# Designing a minibinder for an ArsR family regulator

The target is an ArsR family transcriptional regulator from the Terrabacteria group.

Target sequence: MTNFKCSLDILNECIPVFEMLKDRQRQQILVHLTEKGPLTVNEIVELSDLSRPAISHHLKLLLQSDLVTFNKIGTQRIYRAVLQPSILKLQELVDSLQRDL

Starting binder: MSKSKKAILKKFSKKFRYEYNKQYGDYENFDDEDVIDEAYDLAIDLAEELAEELEEELDEDYFQLADDAVKEFRRRR

Every structure and binding effect described here is computed, not measured.

## Helix 2 and its neighbours

Problem: Does changing the binder's Glu33 to Gln, Glu48 to Ala and Phe63 to Pro weaken the predicted interaction?

Solution: Yes, greatly, so the start remains the working design. No reliable pose emerges. Glu48 normally pairs with the target's Lys60, and Phe63 covers its Pro53, Ala54 and His57. Alanine cannot form that salt bridge, and proline may distort helix 3.

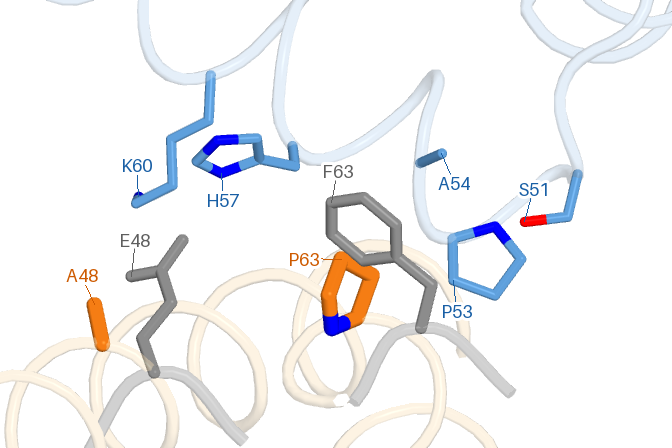
Phe63 to Pro and Glu48 to Ala near Pro53, His57 and Lys60, with old side chains gray, new ones orange and target residues blue. Here and below, any dashes link polar atoms that lie close in one sampled model; the discussion ignores those that don't recur across predictions.

Problem: What verdict would you give Ser4 to Glu, Asp32 to Tyr and Ile44 to Val?

Solution: Favourable; predicted binding goes up, and this becomes the working design. The smaller Val44 keeps the target's His57 and adds Pro53, while Glu4 and Tyr32 make no lasting contact. The binder's Glu38 takes over from Asp34 in pairing with the target's Lys72. No substitution can be credited alone.

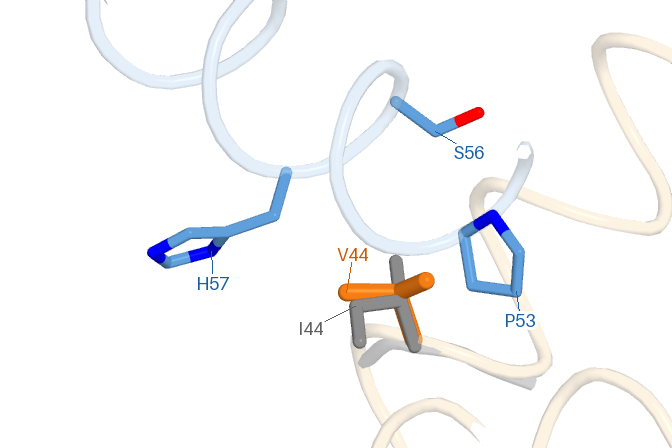
Ile44 to Val beside the target's Pro53, Ser56 and His57.

Problem: With Glu33 to Gln, Asp37 to Leu and Glu48 to Tyr, is the binder a weaker or stronger partner?

Solution: Much weaker, the prediction suggests. Its placement becomes uncertain. Asp37 and Glu48 form salt bridges with the target's Arg52 and Lys60 respectively, which neutral replacements cannot preserve.

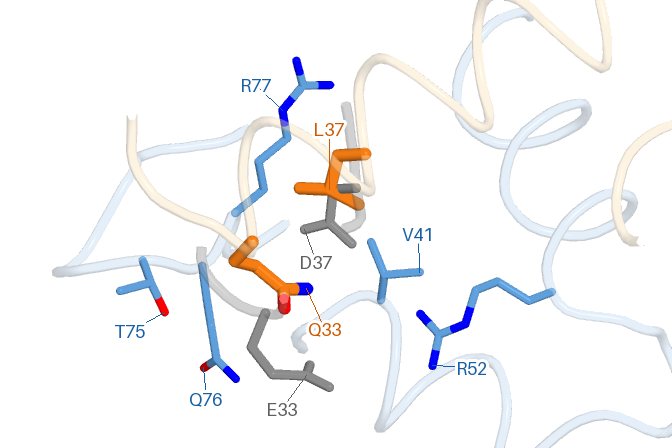
Asp37 to Leu and Glu33 to Gln near the target's Arg52, Thr75 and Arg77.

Problem: Relative to the working design, do Glu33 to Ser, Glu38 to Gln and Ala66 to Arg give tighter or looser binding?

Solution: Far looser, as modelled, with no dependable pose. Glutamine lacks the charge that pairs Glu38 with the target's Lys72 and Arg77, and arginine may crowd its Pro53.

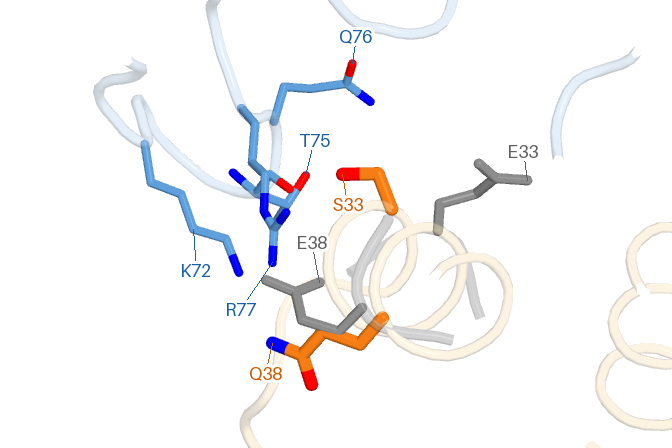
Glu38 to Gln and Glu33 to Ser, overlaid on the earlier pose near the target's Lys72, Thr75 and Arg77.

## Around the target's Pro53 and His57

Problem: Do Val44 to Ile, Glu48 to Asp and Phe63 to Trp strengthen binding?

Solution: No, predicted binding gets much weaker. The model cannot settle on an arrangement. Val44 and Phe63 share the target's Pro53 and His57, so enlarging both may overfill that patch, while the shorter aspartate may miss its Lys60.

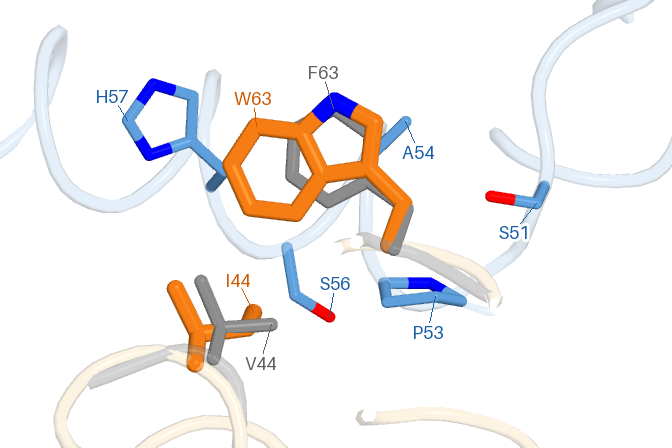
Phe63 to Trp and Val44 to Ile around the target's Pro53 and His57.

Problem: Do Glu38 to Ala, Val44 to Ile and Phe63 to Tyr weaken the interaction?

Solution: Yes, the computed interaction weakens sharply, leaving the pose unresolved. Tyrosine adds only a hydroxyl, but alanine removes the charge facing the target's Lys72 and Arg77, so the ring cannot be singled out.

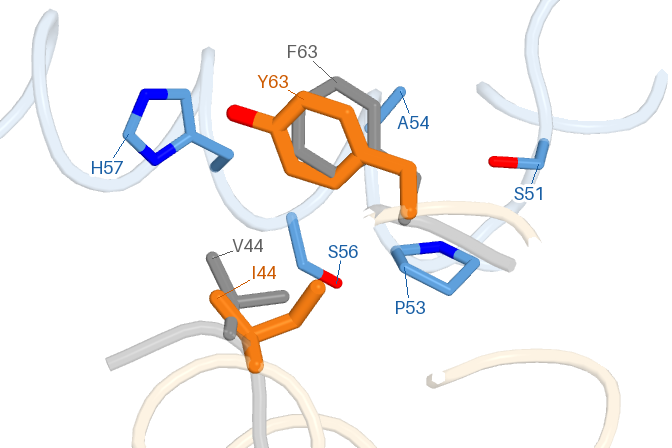
Phe63 to Tyr and Val44 to Ile beside the target's Pro53, Ala54 and His57.

Problem: How would you judge Asp34 to Tyr, Glu38 to Tyr and Ala66 to Gly?

Solution: Very unfavourable; expected binding plunges, and no trustworthy complex appears. Two acids disappear near the target's Lys72 and Arg77, and flexible glycine may loosen helix 3.

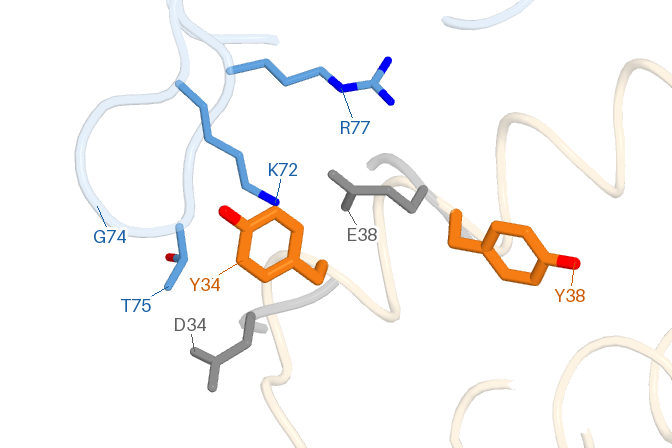
Asp34 to Tyr and Glu38 to Tyr, overlaid on the earlier pose near the target's Lys72, Thr75 and Arg77.

Problem: Do Phe16 to Tyr, Ile36 to Leu and Ala66 to Val make a weaker or stronger partner?

Solution: Much stronger, by prediction, and this becomes the working design. Leu36 and Val66 rest against the target's Arg52 and Pro53 respectively, which their predecessors only graze. Tyr16 stays outside the interface. The binder's Val44, Glu60 and Asp67 gain the target's Ser56, Leu50 and Ser51 in turn, though Leu58 leaves the target's His57. Better nonpolar packing plausibly explains the gain.

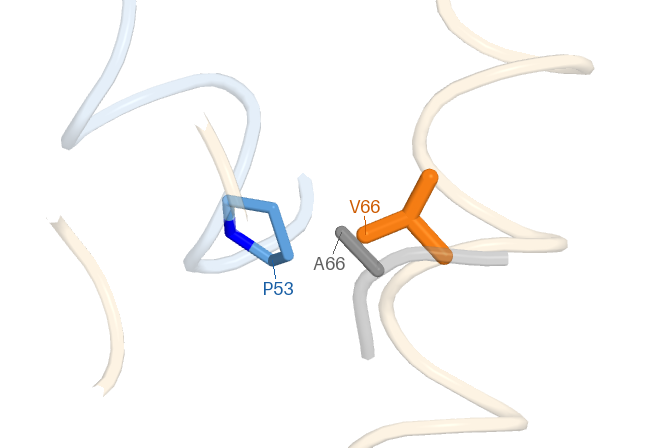
Ala66 to Val beside the target's Pro53.

## Facing the target's arginines and lysines

Problem: Against the working design, do Glu38 to Leu, Tyr40 to Arg and Phe63 to His bind more tightly or loosely?

Solution: Far more loosely, the model predicts, and the docking is uncertain. Tyr40 lies against the target's Arg52 and Pro53, where arginine would risk repulsion. Glu38's charge and Phe63's nonpolar ring also go.

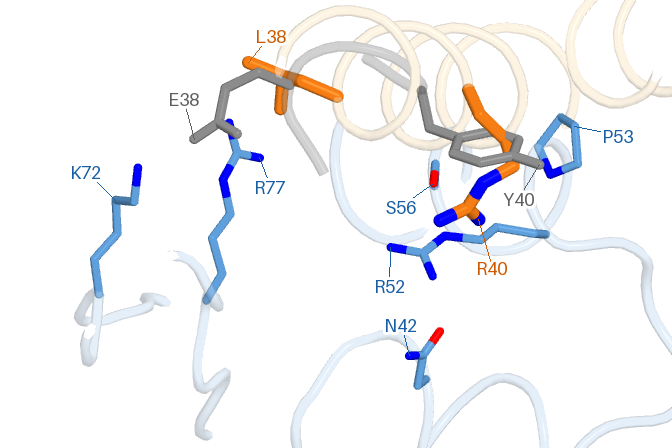
Tyr40 to Arg and Glu38 to Leu, overlaid on the earlier pose near the target's Arg52, Lys72 and Arg77.

Problem: Do Lys15 to Tyr, Leu36 to Ile and Glu38 to Ala strengthen binding?

Solution: No, computed binding falls steeply. Ala38 loses the target's Lys72 and Arg77, Ile36 only brushes its Arg52, and position 15 stays clear of it. The binder's Asp34 picks up Lys72, apparently without making up the loss.

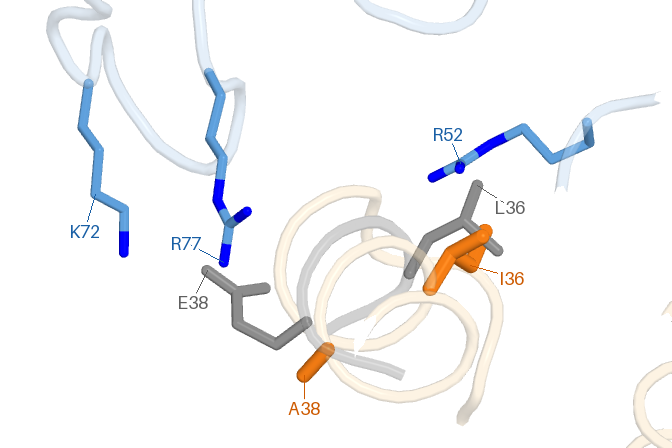
Glu38 to Ala and Leu36 to Ile near the target's Arg52, Lys72 and Arg77.

Problem: Do Val44 to Gln, Glu48 to Gln and Asp67 to Tyr weaken the interaction?

Solution: Yes, the predicted loss is large, with no credible pose. A polar amide replaces valine against the target's Pro53, the charge facing its Lys60 is reduced, and tyrosine may be too bulky beside its Ser51.

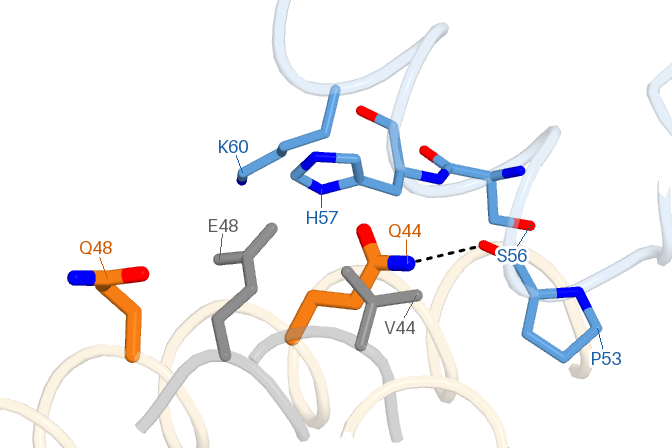
Val44 to Gln and Glu48 to Gln near the target's Pro53, His57 and Lys60.

Problem: What is your verdict on Asp37 to Ala, Tyr40 to Phe and Phe63 to Asp?

Solution: Strongly unfavourable; modelled binding drops, and the binder's position is undefined. Alanine cannot reproduce Asp37's bonds to the target's Arg52 and the backbone of its Arg77, and aspartate poorly mimics Phe63. These changes obscure whether Tyr40 needs its hydroxyl.

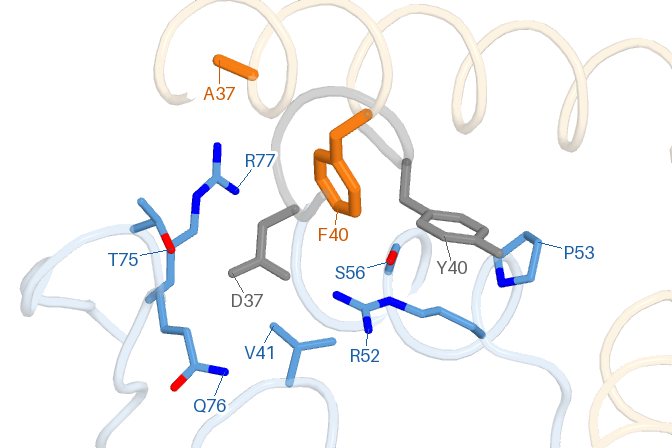
Tyr40 to Phe and Asp37 to Ala, overlaid on the earlier pose near the target's Arg52, Pro53 and Arg77.

Problem: Is the variant with Glu38 to Asp, Asp45 to Glu and Glu60 to Ser a weaker or stronger partner?

Solution: Much weaker, according to the model. Asp38 keeps its salt bridges, but Glu45 no longer pairs with the target's Lys60. The short Ser60 loses glutamate's hydrogen bonds to the target's Ser51 and scarcely reaches its Leu50. Side-chain length seems to matter alongside charge.

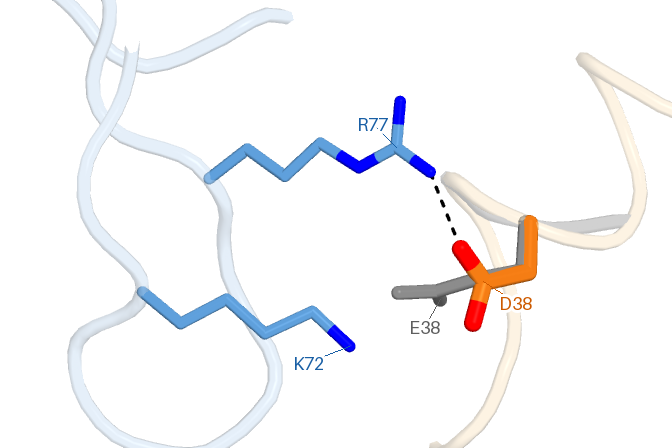
Glu38 to Asp beside the target's Lys72 and Arg77.

## From the target's Thr75 loop to Pro53

Problem: Compared with the working design, do Glu33 to Asp, Asp34 to Ser and Phe63 to Asp tighten or loosen binding?

Solution: They loosen it greatly in the prediction, which finds no convincing pose. Positions 33 and 34 touch only the target's Thr75, so losing Phe63's broad packing is the likelier cause.

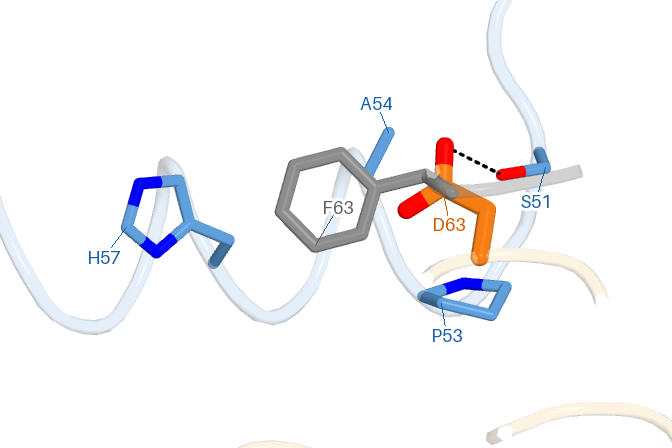
Phe63 to Asp near the target's Pro53, Ala54 and His57.

Problem: Do Asp37 to Trp, Tyr40 to Gln and Asp67 to Phe strengthen binding?

Solution: No, expected binding is far weaker, and the complex is poorly defined. Bulky tryptophan replaces an acid nestled among the target's Val41, Arg52 and Arg77, while glutamine lacks a ring to cover its Pro53.

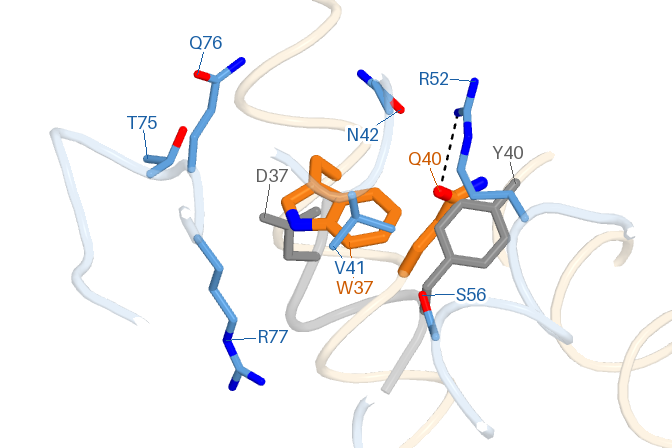
Asp37 to Trp and Tyr40 to Gln near the target's Val41, Arg52 and Arg77.

Problem: Do Asp34 to Asn, Leu36 to Tyr and Tyr40 to Trp weaken the interaction?

Solution: Yes, the predicted interaction weakens. Both new rings still lie against the target's Arg52, but Asn34 hardly reaches its Thr75, and the binder's Asp37 and Val44 lose the target's Val41 and Ser56 respectively. The added bulk may shift helix 2.

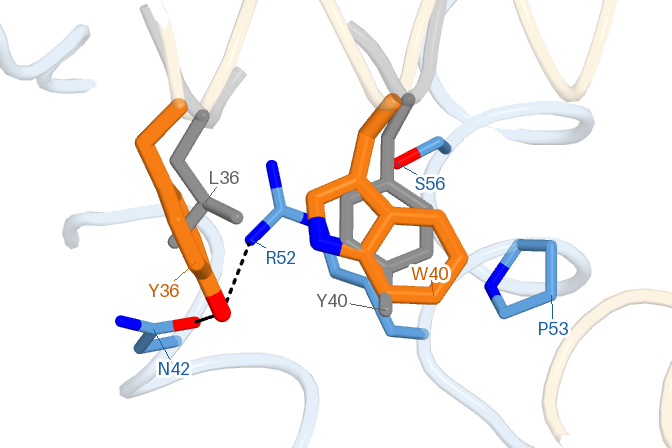
Tyr40 to Trp and Leu36 to Tyr around the target's Arg52 and Pro53.

Problem: How would you rate Asp34 to Tyr, Asp41 to Glu and Glu48 to Lys?

Solution: Unfavourable; computed binding goes down. Tyr34 adds contacts with the target's Lys72 and Thr75 backbone, and Glu41 keeps the bridge to its Arg77. Lys48, however, loses the target's His57 and Lys60, a charge reversal that may outweigh those gains.

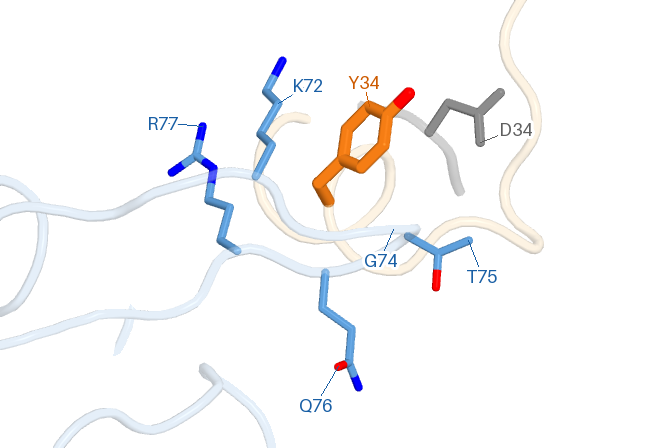
Asp34 to Tyr near the target's Lys72 and Thr75, with the old binder overlaid on the new pose.

Problem: Do Glu38 to Ala, Val44 to Ile and Val66 to Ala make a weaker or stronger partner?

Solution: A far weaker one is predicted, with no secure placement. Both valines that meet the target's Pro53 revert, and the acid facing its Lys72 and Arg77 disappears.

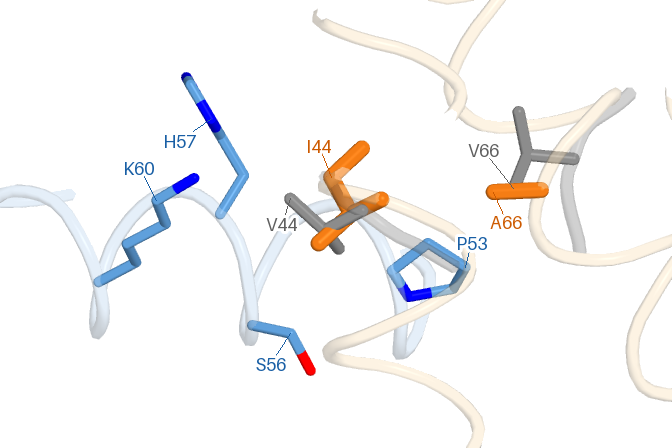
Val44 to Ile and Val66 to Ala near the target's Pro53 and His57.

Problem: Relative to the working design, do Ala7 to Glu, Glu38 to Asn and Leu65 to Ile give a tighter or looser binder?

Solution: Looser, as predicted. Asn38 hydrogen-bonds to the target's Arg77, probably a poor exchange for glutamate's salt bridges. Positions 7 and 65 make no steady target contact.

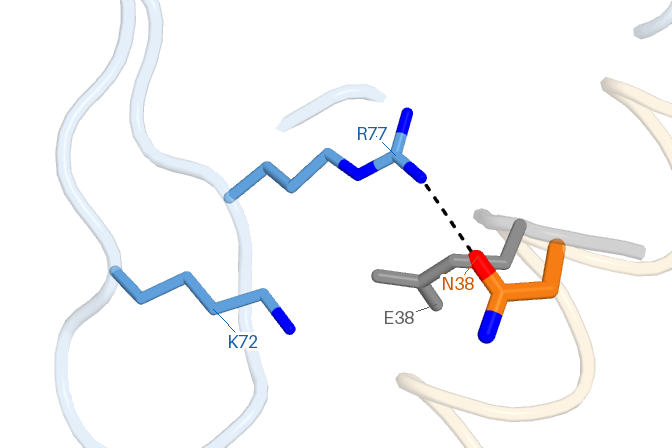
Glu38 to Asn beside the target's Lys72 and Arg77.

## What the target wants

The best design carries Ser4 to Glu, Phe16 to Tyr, Asp32 to Tyr, Ile36 to Leu, Ile44 to Val and Ala66 to Val, and is predicted to bind far better than the start.

Final binder: MSKEKKAILKKFSKKYRYEYNKQYGDYENFDYEDVLDEAYDLAVDLAEELAEELEEELDEDYFQLVDDAVKEFRRRR

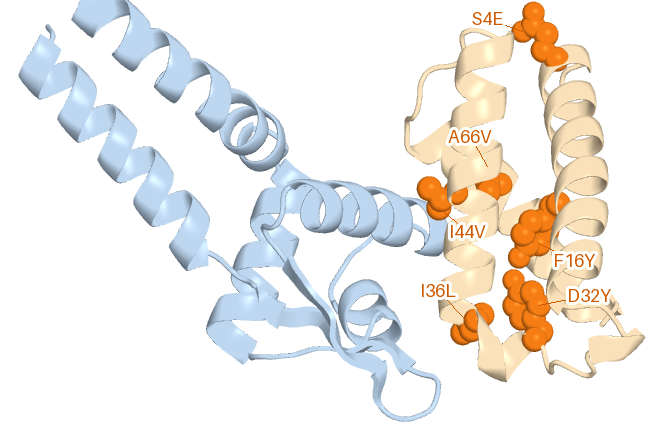
The final complex, with the target pale blue, the binder pale orange and changed side chains as orange spheres.

Because substitutions come in groups, each positional preference is an inference. The predictions favour an acidic face on helix 2: Asp37 for the target's Arg52, Glu38 for its Lys72 and Arg77, Asp41 for its Arg77, and Asp45 and Glu48 for its Lys60. On helix 3, the binder's Glu60 supplies the reach to hydrogen-bond with the target's Ser51, and Asp67 sits alongside.

They also favour snug packing: Leu36 and Tyr40 against the target's Arg52, and Val44, Phe63 and Val66 around its Pro53. Avoid neutralising or reversing the acids, enlarging the packing residues further, or replacing Phe63 with a polar or helix-breaking residue.